Substitutions in a minibinder modeled against a DinB family protein

The target was a DinB family protein from Cytophagales.

Target sequence: MNRITFLKTLLGTGLAPAVVLASPAVNSLETEAQRIRLELLDAWAMSEKMTLLTAGQMPADAFDFKYTPEAMTFADQWRHCCQFTVSQLSGRLGVVNPYQTRQLPPVMTKGQIMDELRTMYAFVQKTIREVPDAKLLEKDDFMGSSIPNWRLIYTMENHIIHHRGQCMVYLRLKGVTPEGYLGW

Starting binder sequence: MLEKIKNPDITKEEAWELVREFIKKKSKKSPYGLTPEDRFELYDLADEVNGRFGSNKEVRDEIVKFMI

Computed backbone of the complex, before any changes:
């Protein structure tokens, strides 16, 4: 039964429209945890689209490019995003970390990076769908601040945005014009 | 460092202290913190310890500073 059908049934019992906002069906569809989970899934789906576009634009023979000796290579930028995201979310949300038994190779090809990015995004999306509501809303310490765990998931996306922005410079330095911005 | 972490008698607290010591040692050797290679080694060590013993909040937060 969808929200609209349940609301019509409730109204048939003589309840006022103001009571509709407090009805069990409206509350269940608009619960804080459920709304946040859906927003996170949308944000991470859009993040995946933009990430695969950006990473995919670099020619395979330029994946080892770095602009200074101290910098990460283009490949390492994405390897870092994968391992950091998975390790932080698993350790803080109490989910199994696949990297504890499958370490990433020190040098990764474009094909390996693109596959690992897809694997990382699938891990995050599965985590968002499966983390209990209470765990998602629970506050925990992050760098001395008390934040809810759902904010941590956004923090990891912000971190990927940070590195995706750096990777635009890598593309331009290799003569690749970045695609237009395709998300939000 | 890895041989010490694999010691069958090591405790959770001792294993995480070894990870913290790795960060301290490698950060002092670099004017810009950990090099990319040391960061990836750190992540591998932390993942190993987390898989064996569970997480440590203080070390997780210390690792966050290398998001750059």
């Amino acid at each position: 039964m969808n929200r609209i059908t349940f609301l019509k049934t409730l109204l048939g019992t003589g309840l006022a429209p103001a009571v509709v906002l407090a009805s069990p069906a409206v509350n269940s569809l608009e619960t804080e945890a459920q709304r946040i989970r859906l927003e996170l899934l949308d944000a991470w789906a859009m993040s995946e689209k933009m990430t695969l576009l950006t990473a995919g634009q670099m020619p395979a023979d330029a994946f080892d490019f770095k602009y200074t000796p101290e910098a990460m290579t283009f490949a390492d930028q994405w390897r870092h995003c994968c391992q950091f995201t998975v390790s932080q979310l698993s350790g803080r949300l109490g989910v199994v970390n696949p990297y504890q038994t499958r370490q990433l190779p020190p040098v990764m090809t474009k094909g390996q990076i693109m596959d690992e990015l897809r694997t990382m995004y699938a891990f995050v999306q599965k985590t968002i769908r499966e983390v209990p509501d209470a765990k998602l809303l629970e506050k925990d310490d992050f760098m001395g601040s008390s934040i809810p765990n759902w904010r941590l998931i956004y923090t990891m996306e912000n971190h990927i945005i940070h590195h995706r922005g750096q990777c635009m410079v890598y593309l331009r330095l290799k003569g690749v014009t970045p695609e237009g911005y395709l998300g939000w | 460092m890895l041989e010490k972490i694999k010691n069958p008698d090591i405790t959770k607290e001792e294993a995480w202290e070894l990870v913290r010591e790795f960060i301290k040692k490698k950060s002092k050797k670099s004017p810009y913190g950990l090099t990319p290679e040391d960061r990836f080694e750190l992540y591998d060590l932390a993942d190993e310890v987390n898989g064996r013993f569970g997480s440590n909040k203080e070390v997780r937060d210390e690792i966050v500073k290398f998001m750059i």

All structures here were computed, and the effects on binding are predictions that have not been checked by experiment.

The first mutant changed binder Arg39 to Met and Phe40 to Gln, both in helix 3. Arg39 had only grazed target Met72 and His80, while Phe40 lay against target Asp76, Arg79 and His80. The pair was predicted to be harmful and was dropped. Met39 made no stable contact, and Gln40 hydrogen bonded to Arg79 but left Asp76 and His80. Binder Tyr43 also lost its hold on His80, and binder Asp44 its bond to target Gln83, suggesting that the ring had helped seat the helix.

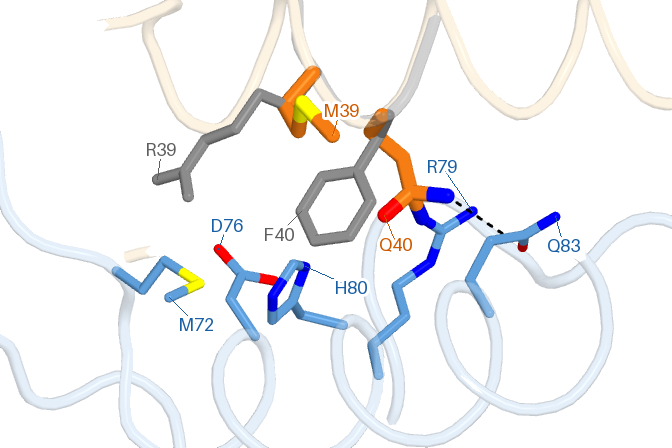
Binder Arg39 to Met and Phe40 to Gln near target Met72, Asp76, Arg79 and His80, with old side chains gray, new ones orange and target residues blue. Only one of the repeated predictions is pictured each time, with dashes for its possible hydrogen bonds; the text goes by what most predictions agree on, which may be fewer bonds.

The second mutant combined Asn50 to Gln in helix 3 with Val64 to Phe in helix 4. Asn50 had brushed target Gly91, and Val64 had rested on target Phe142 and Met143. These substitutions were expected to enhance affinity, and the mutant became the working design. Gln50 hydrogen bonded to target Ser90. Phe64 kept the valine's partners and also reached target Phe84, Gln88, Thr155 and Met156, while the backbone of binder Met67 gained a bond to His80. The ring probably filled a largely nonpolar pocket, although the longer amide may have contributed too.

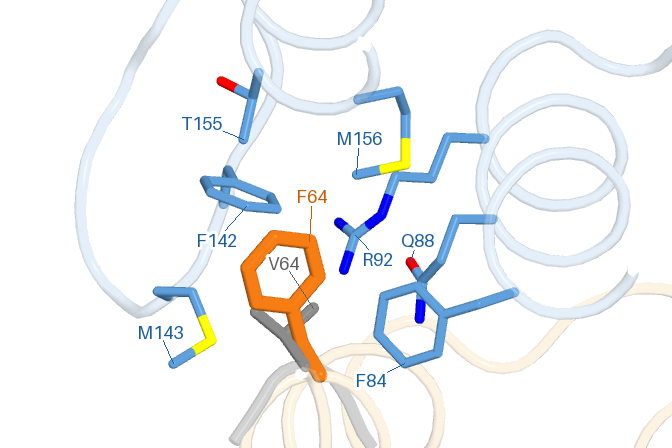
Binder Val64 to Phe among target Phe84, Gln88, Phe142, Met143, Thr155 and Met156.

Next came Tyr32 to Phe, in a loop, and Arg60 to Leu, in helix 4. Tyr32 had no lasting target contact. Arg60 had hydrogen bonded with target Gln88 and Gly91 and lain against Gly91 and Arg92, close to the latter's positive charge. The changes were predicted to be helpful, and both were carried into the working design. Phe32 settled against target Glu70. Leu60 still covered Gly91 and Arg92, and its backbone bonded to Gln88 and Arg92. Relief of charge repulsion was a plausible reason, though it could not be separated from the new loop contact.

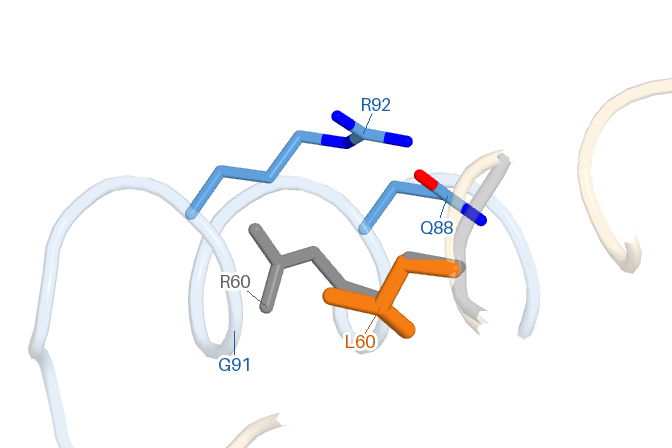
Binder Arg60 to Leu beside target Gln88, Gly91 and Arg92.

The fourth mutant carried Asp47 to Asn, in helix 3, and Met67 to Val, near the C terminus. Asp47 had hydrogen bonded to target Gln83, Ser87 and Asn97 and leaned on Tyr99. Met67 had touched target Phe84 and His159, its backbone bonding to His80, His159 and His163. The prediction was for reduced affinity, so neither was kept. Asn47 lost the bond to Gln83, as did binder Asp44. Val67 retained the packing but none of the backbone bonds to the histidines, so either site could have been responsible.

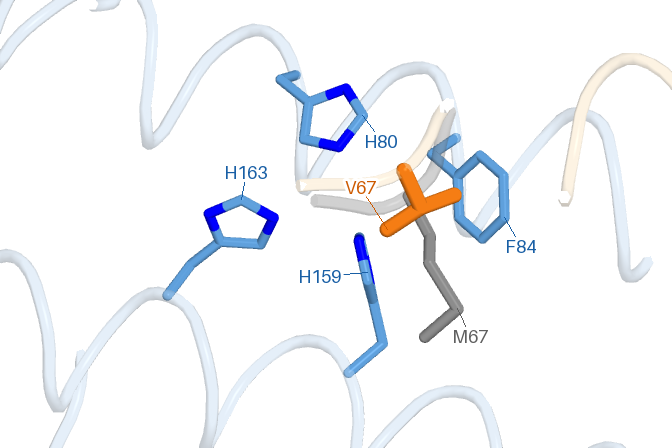
Binder Met67 to Val near target His80, Phe84, His159 and His163.

In the fifth mutant, Asp47 to Asn was paired with Arg39 to Ile. In the working design, Arg39 rested on target Met72 and Asp47 held the polar cluster around target Gln83. This combination was predicted to be harmful and was set aside. Ile39 scarcely reached Met72, and binder Phe32 came away from target Glu70. Binder positions 44 and 47 again both lost their bonds to Gln83, pointing to a recurring cost of the asparagine.

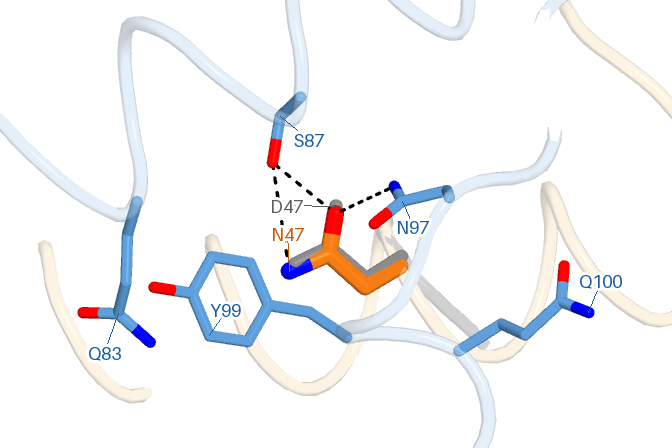
Binder Asp47 to Asn with target Gln83, Ser87, Asn97 and Tyr99.

The sixth mutant introduced Asp44 to Leu in helix 3 and Lys57 to Arg in helix 4. Asp44 had hydrogen bonded to target Gln83 and touched Gln103, and Lys57 had formed a salt bridge with target Asp140. Affinity was expected to fall, and the working design stood. Leu44 touched Gln103 but could not bond to Gln83. Binder Asp47 also lost that bond, and binder Phe40 shifted from Asp76 and His80 toward target Gln83, Leu104 and Pro105. Arg57 kept the salt bridge but approached target Arg92. A disturbed helix 3 and added repulsion were both possible causes.

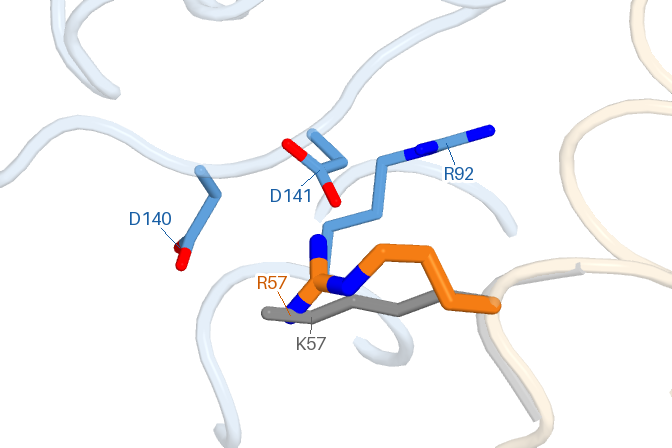
Binder Lys57 to Arg near target Arg92, Asp140 and Asp141.

The seventh mutant joined Glu17 to Lys, at a helix 2 position with no steady target contact, to Asp47 to Asn, at the residue bonding target Gln83, Ser87 and Asn97. It was expected to reduce affinity and was not retained. Lys17 also stayed clear of the target, making the asparagine the likelier cause. Once more, Gln83 lost its bonds to binder positions 44 and 47. A carboxylate accepts hydrogen bonds through both oxygens, and replacing one with an amide nitrogen probably left this cluster short of an acceptor.

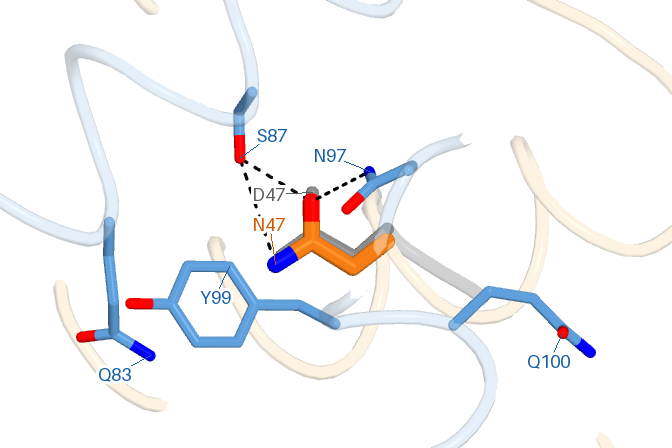
Binder Asp47 to Asn facing target Gln83, Ser87 and Asn97.

Asp47 to Asn was then combined with Leu60 to Gln. Asp47 had occupied the same polar cluster, and Leu60 had covered target Gly91 and Arg92. Predicted to be harmful, the mutant was discarded. Gln60 preserved the leucine's contacts and added a hydrogen bond to the backbone of target Ser87, but Asn47 again missed Gln83, and binder Asp61 lay near the like charge of target Asp141. Since the asparagine had accompanied losses before, little could be concluded about Gln60.

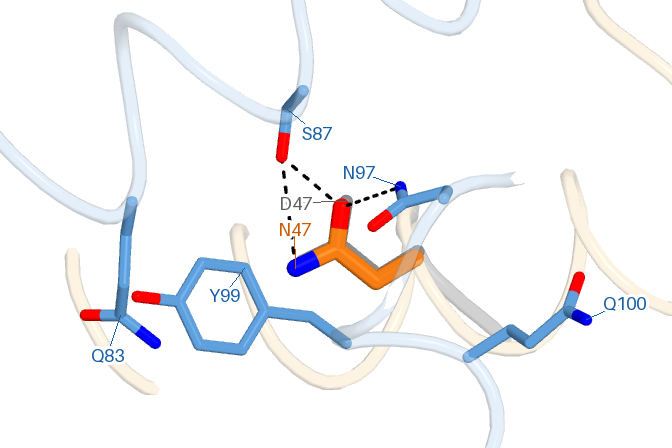
Binder Asp47 to Asn alongside target Gln83, Ser87, Asn97 and Tyr99.

The ninth mutant changed Asp61 to Ser, in helix 4, and the terminal Ile68 to Val. Asp61 had formed a salt bridge with target Arg92, touched Met143 and hydrogen bonded to its backbone. Ile68 had only skimmed target Met72, His80, His162 and His163. Lower affinity was predicted, and neither substitution was adopted. Val68 remained peripheral. Ser61 made a neutral hydrogen bond to Arg92 and left Met143, while binder Leu60 lost its backbone bond to Arg92. The aspartate had probably helped position that arginine.

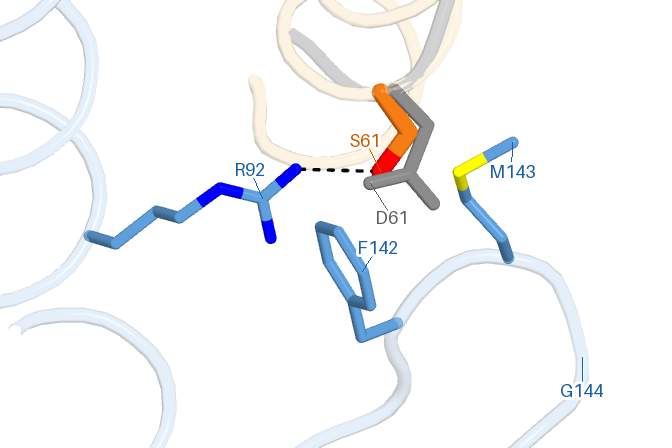
Binder Asp61 to Ser near target Arg92, Phe142 and Met143.

The tenth mutant carried Leu2 to Phe in helix 1 and Glu48 to Ala in helix 3. Leu2 had no persistent target contact, and Glu48 had just grazed target Gln100. The substitutions were predicted to be harmless but brought no clear gain, so the working design was unchanged. Phe2 brushed target Gln103 and Ala48 stayed marginal to Gln100, consistent with both lying outside the main interface.

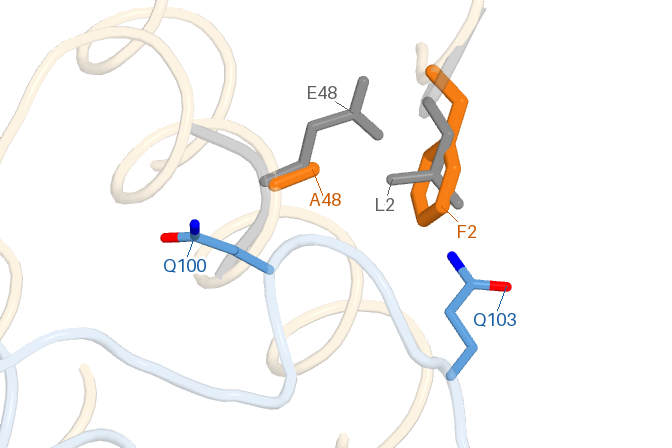
Binder Leu2 to Phe and Glu48 to Ala with target Gln100 and Gln103.

In the eleventh mutant, Arg39 to Ser accompanied Phe40 to Gln. Arg39 had lain on target Met72, and Phe40 across Asp76, Arg79 and His80. The pair was expected to reduce affinity and was dropped. Ser39 no longer reached Met72. Gln40 touched Arg79 and this time bonded to Asp76, yet binder Tyr43 again lost its bond to His80. A new polar contact apparently did not make up for the lost packing.

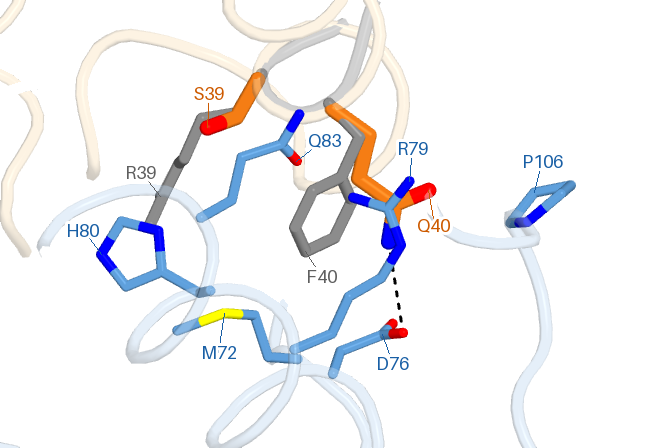
Binder Arg39 to Ser and Phe40 to Gln near target Met72, Asp76, Arg79 and His80.

The twelfth mutant changed Arg39 to Leu and Asp47 to Pro, replacing the residues that contacted target Met72 and the cluster of Gln83, Ser87 and Asn97, respectively. A large loss of affinity was predicted, and it was rejected. Leu39 hardly met Met72, and Pro47 touched target Tyr99 and Gln100 without hydrogen bonding. Binder Phe32 left Glu70, Asp44 lost its bond to Gln83, and Met67 its bond to His80. Proline lacks both a polar side chain and a backbone amide hydrogen, so it probably broke the network and strained helix 3.

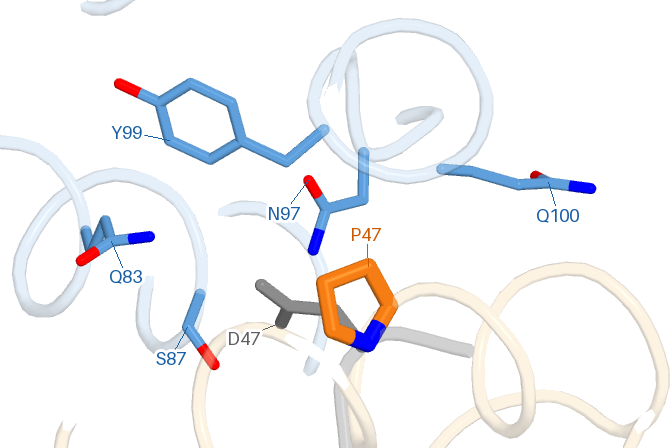
Binder Asp47 to Pro with target Gln83, Ser87, Asn97, Tyr99 and Gln100.

Phe40 to Gln was next combined with Asp61 to Arg. Phe40 had covered target Asp76, Arg79 and His80, and Asp61 had linked target Arg92 and Met143. The mutant was predicted to be very harmful and was not kept. Its placement on the target was too uncertain for contacts to be assigned. Putting a positive charge beside Arg92 may have compounded the loss of the ring.

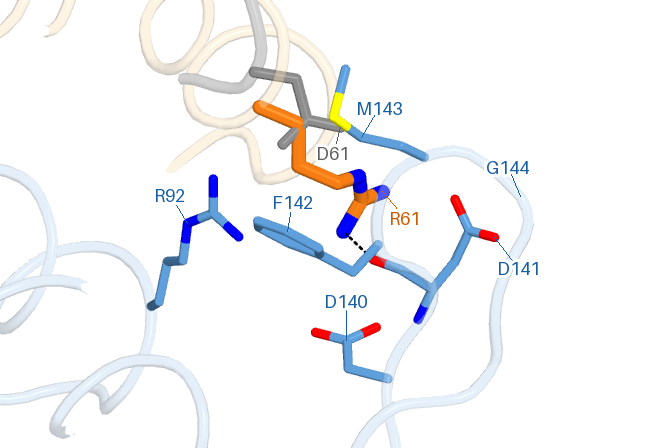
Binder Asp61 to Arg with target Arg92, Asp140, Asp141 and Met143.

The fourteenth mutant made Asp61 to Glu and Ile63 to Val, both in helix 4. Asp61 had paired with target Arg92 and bonded to the Met143 backbone, while Ile63 had lightly touched target Phe84 and Gln88. These conservative changes were expected to reduce affinity sharply and were discarded. Val63 stayed marginal. Glu61 kept the Met143 contacts and reached target Phe142 but lost the salt bridge, and binder Leu60 lost its contacts with Arg92. Side-chain length therefore seemed to matter as well as charge, although the contacts did not fully explain so large an effect.

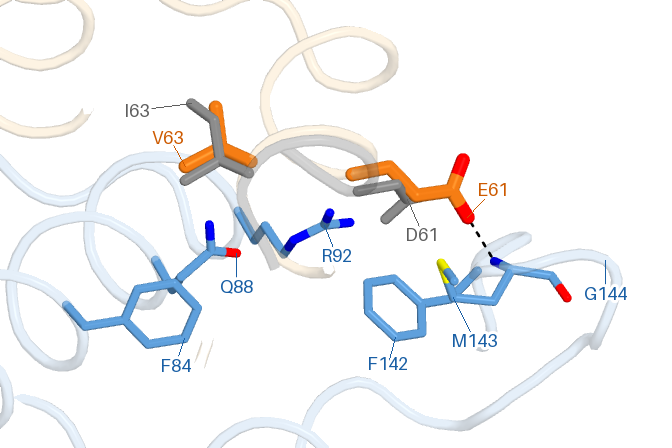
Binder Asp61 to Glu and Ile63 to Val near target Phe84, Gln88, Arg92, Phe142 and Met143.

The fifteenth mutant carried Phe40 to Tyr and Phe64 to Pro. Phe40 had rested on target Asp76, Arg79 and His80, and Phe64 had filled the pocket between target Phe84 and Phe142. The result was predicted to be highly harmful, and the working design remained. Tyr40 bonded to Asp76 and touched Arg79 but left His80. Pro64 reached only Phe84 and Met143, and binder Asp44 and Met67 lost their bonds to Gln83 and His80, respectively. An emptied pocket and a distorted helix 4 were likely causes, though the tyrosine's share was unknown.

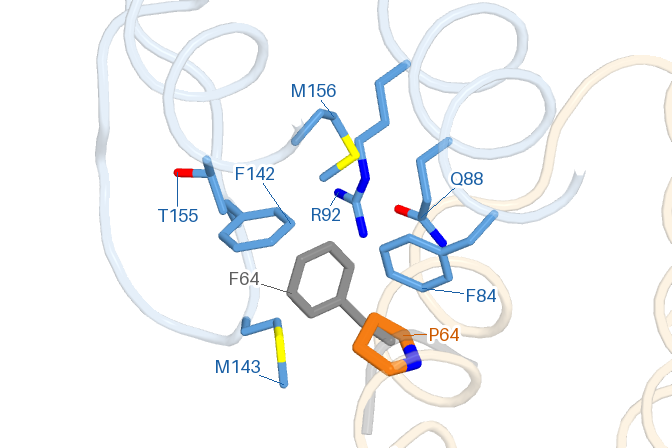
Binder Phe64 to Pro among target Phe84, Gln88, Phe142, Met143, Thr155 and Met156.

The best design overall was the third mutant, which carried Tyr32 to Phe, Asn50 to Gln, Arg60 to Leu and Val64 to Phe. It had a confidently modeled interface and was expected to bind much more strongly than the starting design.

Final binder sequence: MLEKIKNPDITKEEAWELVREFIKKKSKKSPFGLTPEDRFELYDLADEVQGRFGSNKEVLDEIFKFMI

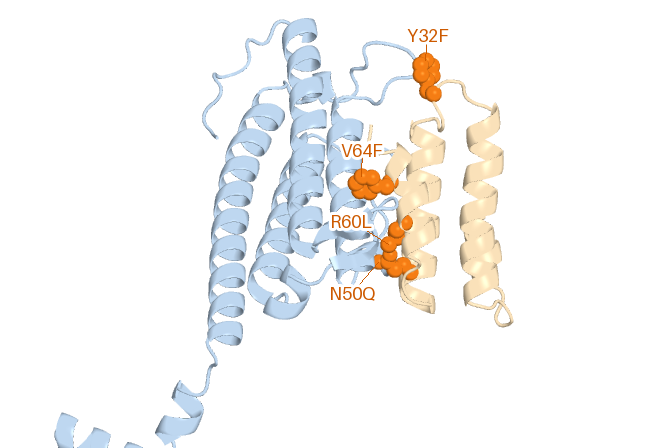
The final complex, with the target pale blue, the binder pale orange and side chains that differ from the start as orange spheres.

The predictions favored a binder that met this target with helices 3 and 4, although every substitution was made in a pair and individual roles remain inferences. On helix 3, they favored Phe40 and Tyr43 against target His80 and its neighbors, Arg39 on Met72, carboxylates at Asp44 and Asp47 for the polar cluster around Gln83, and Gln50 reaching Ser90. On helix 4, they favored a large aromatic residue at position 64 for the pocket lined by target Phe84, Phe142, Met143 and Met156, an uncharged leucine at 60 and a short acid at 61 beside Arg92, and Lys57 opposite Asp140. In the loops, binder Phe32 lay on target Glu70, and Met67 offered its backbone to the target's histidines. The predictions disfavored proline in either helix, polar replacements for Phe40, loss of the acids at 44 and 47, a change of length or charge at 61, and added positive charge near target Arg92.